User: How can a binder cover a greasy helix while also satisfying the polar strands beside it? That is the problem at this site on a bacterial DUF2158 domain-containing protein.

Target: MEYSIGEIVQLKSGGPQMTVQRIIGSDSFNLIIKAADEFMKTQGFKEGDIVCQWFNGNKLESGTFKAEGLKKPE

Starting nanobody: QWQLVESGGGLVQAGGSLRLSCTASGFTVSDYMMGWYRQTAGNEREWVAFILPNGGTVYADSVKGRFTISRDNAKNTVYLQMNSLKPEDTAVYYCATLDIILGRLLSWGQGTPVTVSS

In silico complex, binder last:
């Protein structure tokens, strides 16, 4: 399943709706993104992993998830 | 309060060298992705170099082989060694802290101007 930046997703196991902010390893002309992706890979993340943000009450949180664990809301 | 203070800019002849310094307060530079960008008179912003928390470095093609980013954790300072300078390197150079997860700018300094004359 491919996702796009700005798309709304959820974990297949449940939880809040989340907004896709980045996809690790997507090539870009943005040197910041390339540097961030290289670091994330050294931390065990893989190309195709999805960086999301969501609200927990009034707090904005972020996390990185495998695409296979995400779904689009109904 | 986070602060970044750049220094080391100036006027230099083509082929010369400068070392830029960026001293941080309010946070530890080795905990973040630190980088340099430059802005020309035409308002073009160009990211030039980054140093990662693990010490890894990334360079733009336009500066690769000529510029070296480094860090002194004891002084909480990031450096940009600029060698073989060209007139096209003329810009205001900004030190910046970046959010490695979201890949975006968090904070930056006031900038240090660099002019390379022929």

Advisor: It has to fit the nonpolar surface closely without burying polar groups that lack partners. Every structure and outcome here reflects a computed picture of the interface rather than an experiment.

User: What does M33Y do in the nanobody's CDR1?

Advisor: It is predicted to be deleterious. Methionine lies against target A35 and A36, whereas the tyrosine variant cannot be placed reliably. A rigid ring may fit poorly so close to the helix. The starting sequence remains the working design.

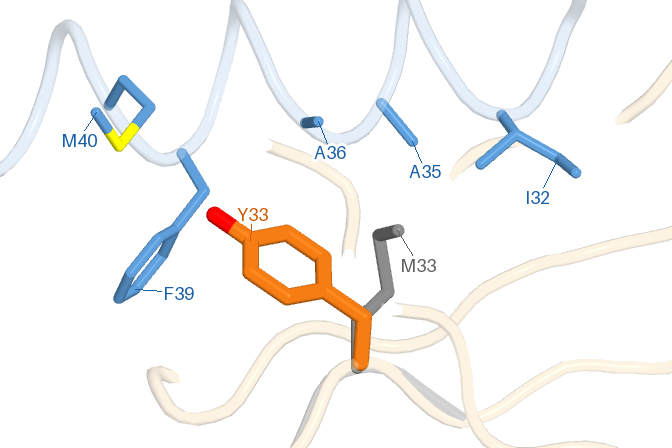
M33Y laid onto the earlier pose, with the old side chain gray, the new one orange, and target I32, A35, A36, F39 and M40 blue. These views use one predicted model apiece and draw its polar contacts as dashes; the text follows the consensus of the predictions, so the two can differ.

User: And P53L, in CDR2?

Advisor: This is predicted to be neutral. Proline and leucine both touch target F39, and the larger side chain finds no new partner, so proline stays.

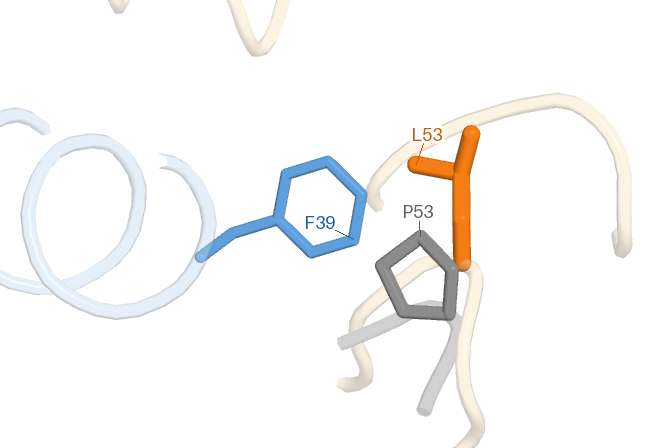
P53L beside target F39.

User: What about N54I+I100V, spanning CDR2 and CDR3?

Advisor: The pair is expected to make little difference and is dropped. Position 54 keeps target F39 and adds T42, while position 100 keeps F39 but loses A36. The changes may offset each other, or both may be minor.

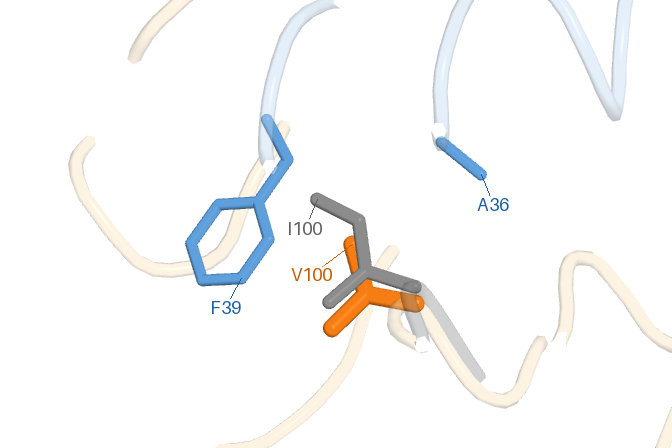
I100V with target A36 and F39.

User: How does I100V+G103A fare, with both mutations in CDR3?

Advisor: It is predicted to stabilize the complex and becomes the working design. Here valine retains target A36 and F39. Glycine only grazes target R22, I32, I33 and A36, whereas alanine settles against R22, although binder L98 loses target I32. The added methyl might fill a gap or stiffen the loop, but neither mutation is tested alone.

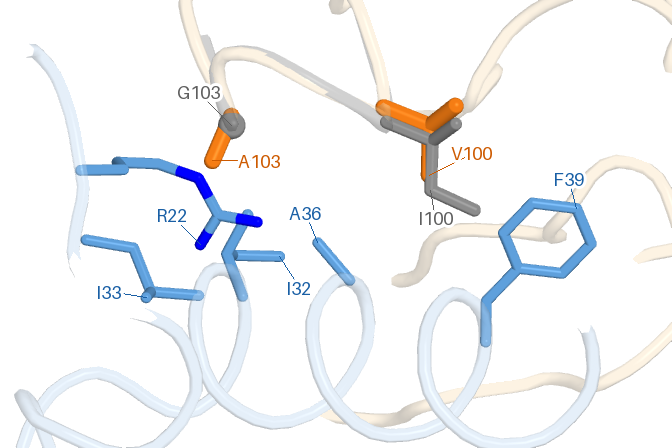
I100V+G103A among target R22, I32, I33, A36 and F39.

User: Does R104S, further along CDR3, matter?

Advisor: The prediction is neutral, and arginine stays. It only brushes target Q21 and Q53, so there is probably little to lose when serine makes no lasting contact.

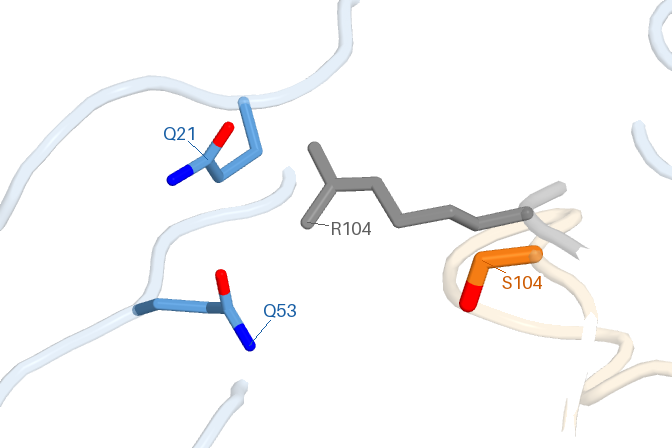
R104S near target Q21 and Q53.

User: What happens with L52F+R104T, in CDR2 and CDR3?

Advisor: This variant is expected to hurt badly and is set aside. Leucine rests on target A35 and F39, and arginine skims the strands, but with both replaced no dependable pose emerges. Since position 104 tolerates serine, crowding by phenylalanine is plausible, though unproven.

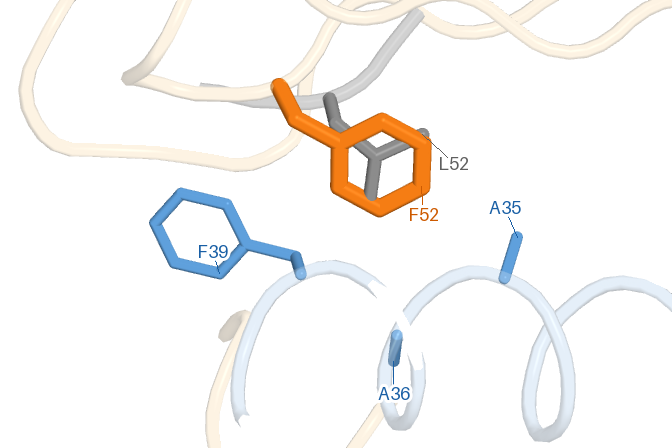
L52F with target A35, A36 and F39.

User: What about A103Y?

Advisor: It is predicted to destabilize the complex, so alanine stays. Tyrosine trades target R22 for I32, I33 and a hydrogen bond to N30, and binder M33 also gains target I32. These added contacts do not explain the decline.

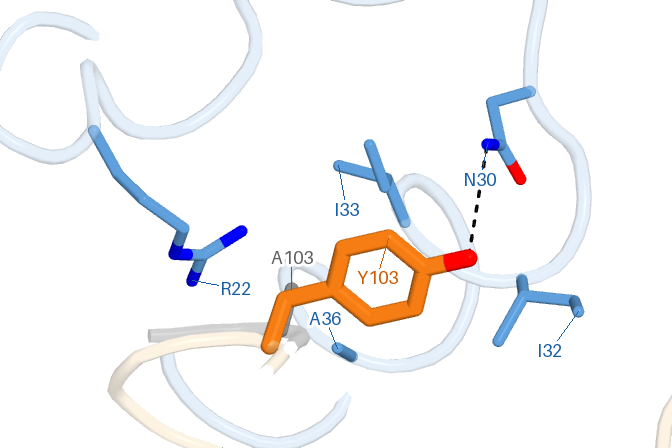
A103Y among target R22, N30, I32, I33 and A36.

User: And V100Y?

Advisor: This mutation is predicted to be beneficial and joins the working design. Tyrosine keeps valine's contacts with target A36 and F39, reaches M40, and makes a backbone hydrogen bond to R22. The ring probably covers this nonpolar stretch more fully than valine or isoleucine can.

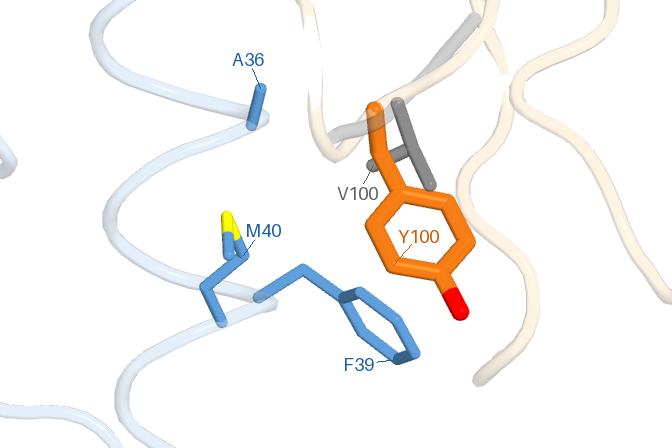
V100Y against target A36, F39 and M40.

User: How does M33F do on that background?

Advisor: It is predicted to be strongly deleterious, and methionine stays. Phenylalanine adds target A35 to methionine's A36 contact, and binder F50 gains A35 too. However, binder L52 loses target A35 and binder I101 loses target M40. Together with M33Y, this suggests that a ring here disturbs the surrounding fit.

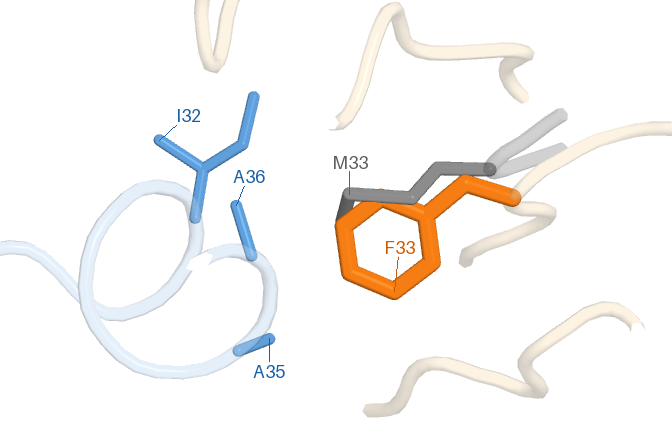
M33F beside target I32, A35 and A36.

User: What does Y100N do?

Advisor: A large destabilization is predicted, so tyrosine is retained. Its contacts with target R22, A36, F39 and M40 give way to a complex with no trustworthy arrangement. A short, polar amide seems a poor cover for this hydrophobic patch.

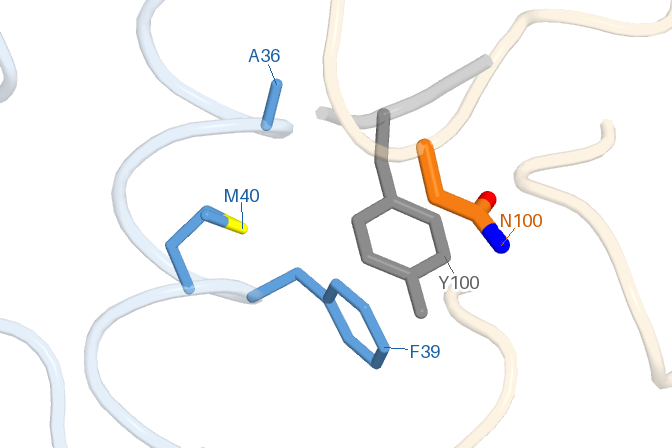
Y100N with target A36, F39 and M40.

User: How about I101Q+A103L in CDR3?

Advisor: Together they are predicted to be neutral and are not carried forward. Glutamine keeps isoleucine's backbone hydrogen bond to target R22 and its M40 contact, adding a hydrogen bond to T64. Leucine extends from target R22 to I33 and A36. Binder V58 and L102 gain target L31 and S62, respectively, but binder Y100 loses target A36, so gains and costs may cancel.

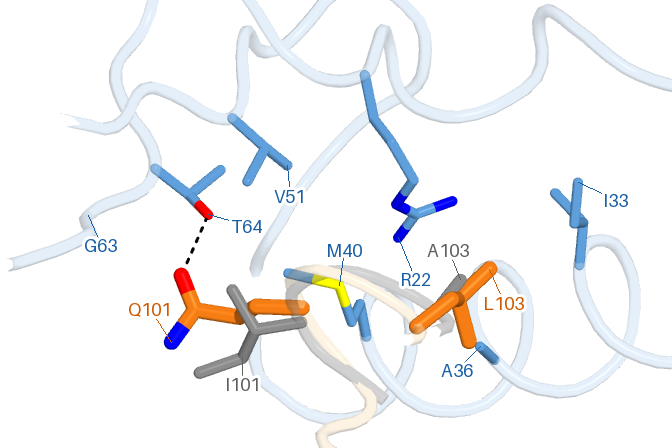
I101Q+A103L among target R22, I33, A36, M40, V51, G63 and T64.

User: Back in CDR2, what about L52N?

Advisor: It is expected to help, and the working design takes it up. Leucine simply leans on target A35 and F39, while asparagine keeps F39 and hydrogen-bonds to the backbone of A35. Binder M33 gains target A35 and binder F50 gains L31 and A35, though binder W47 loses target L31 and binder I101 loses target M40. Alanine's small size may leave the helix backbone accessible to a compact amide.

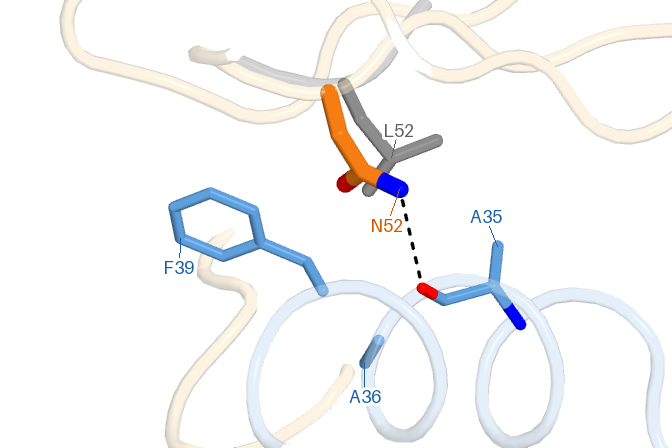
L52N beside target A35, A36 and F39.

User: What follows from N54D+A103G?

Advisor: The pair is predicted to destabilize the complex severely and is discarded. Asparagine touches target F39 and hydrogen-bonds to T42, but aspartate holds neither. Alanine's packing against target R22 and I33 dwindles to glancing contacts with glycine. The pose shifts, moving binder M33 from target A35 and A36 to F39, and bringing framework Y37 and R45 onto target L31. The new charge, a looser loop, or both could be responsible.

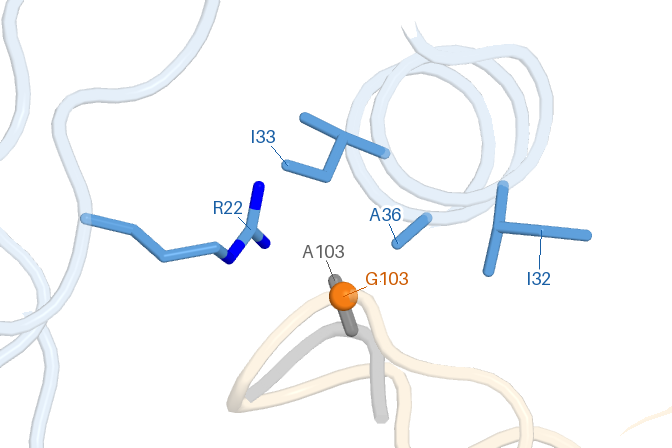
A103G near target R22, I32, I33 and A36.

User: And L98F, early in CDR3?

Advisor: No appreciable change is expected, so leucine stays. Either side chain meets target I32. Binder M33 gains that residue too, and binder R104 hydrogen-bonds to target Q21, without evident benefit.

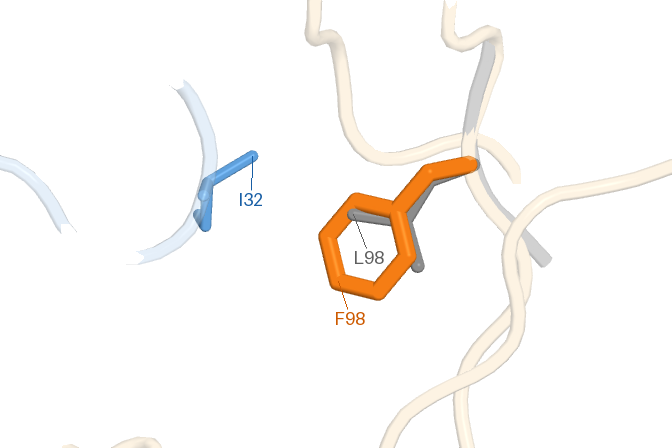
L98F against target I32.

User: What does I101Q do alone?

Advisor: It is predicted to be beneficial and enters the working design. The backbone hydrogen bond to target R22 persists, while glutamine adds packing with M40 and G63 and hydrogen bonds to S62 and T64. Its amide appears to suit this polar strand, where isoleucine's side chain cannot hydrogen-bond. The earlier neutral pairing may reflect A103L or the absence of L52N.

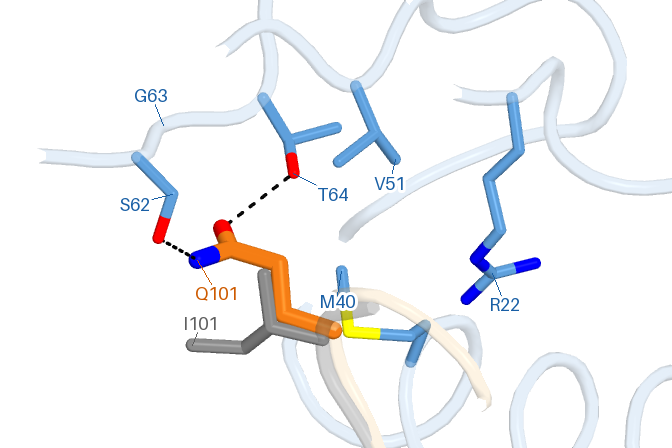
I101Q among target R22, M40, V51, S62, G63 and T64.

User: What about P53A+L98Y?

Advisor: This combination is expected to hurt greatly and is not kept. Tyrosine still meets target I32, but alanine scarcely reaches proline's partner, target F39. Binder N52 and N54 lose their hydrogen bonds to target A35 and T42, and framework contact with target L31 passes from V58 to W47. Proline may hold CDR2 in shape, but leucine is tolerated there, so lost packing or the tyrosine hydroxyl could matter instead.

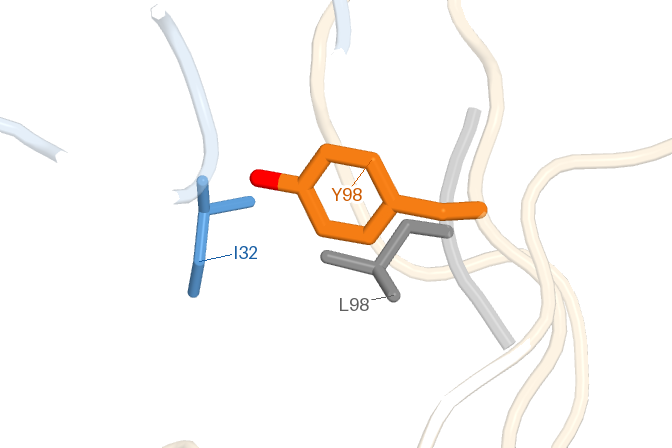
L98Y beside target I32.

User: Which design comes out best overall?

Advisor: The one carrying L52N+I100Y+I101Q+G103A, which is predicted to form a far more stable complex than the start, with a confidently modelled interface.

Its sequence: QWQLVESGGGLVQAGGSLRLSCTASGFTVSDYMMGWYRQTAGNEREWVAFINPNGGTVYADSVKGRFTISRDNAKNTVYLQMNSLKPEDTAVYYCATLDYQLARLLSWGQGTPVTVSS

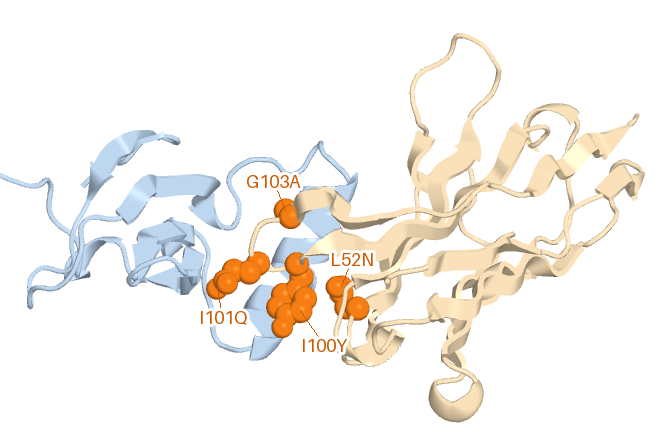
The whole complex, with the target pale blue, the binder pale orange, and side chains that differ from the start as orange spheres.

User: So what does this target want from a binder?

Advisor: The predictions favor close nonpolar cover of the helix, with neutral amides where hydrogen bonds are available. Binder W47, F50, V58 and L98 cover target L31 and I32, flexible M33 fits against target A35 and A36, and aromatic Y100 spans target A36, F39 and M40. In CDR2, proline or leucine at 53 meets target F39, flanked by asparagines that bond to the target's A35 backbone and T42.

Along the strands, they favor backbone hydrogen bonds from binder positions 100 and 101 to target R22, glutamine at 101 for target S62 and T64, and a modest nonpolar side chain such as alanine at 103. They disfavor rings at binder position 33, tyrosine at 103 and asparagine at 100. L52F+R104T, N54D+A103G and P53A+L98Y are also predicted to be costly, though only as pairs, with each mutation's share unresolved.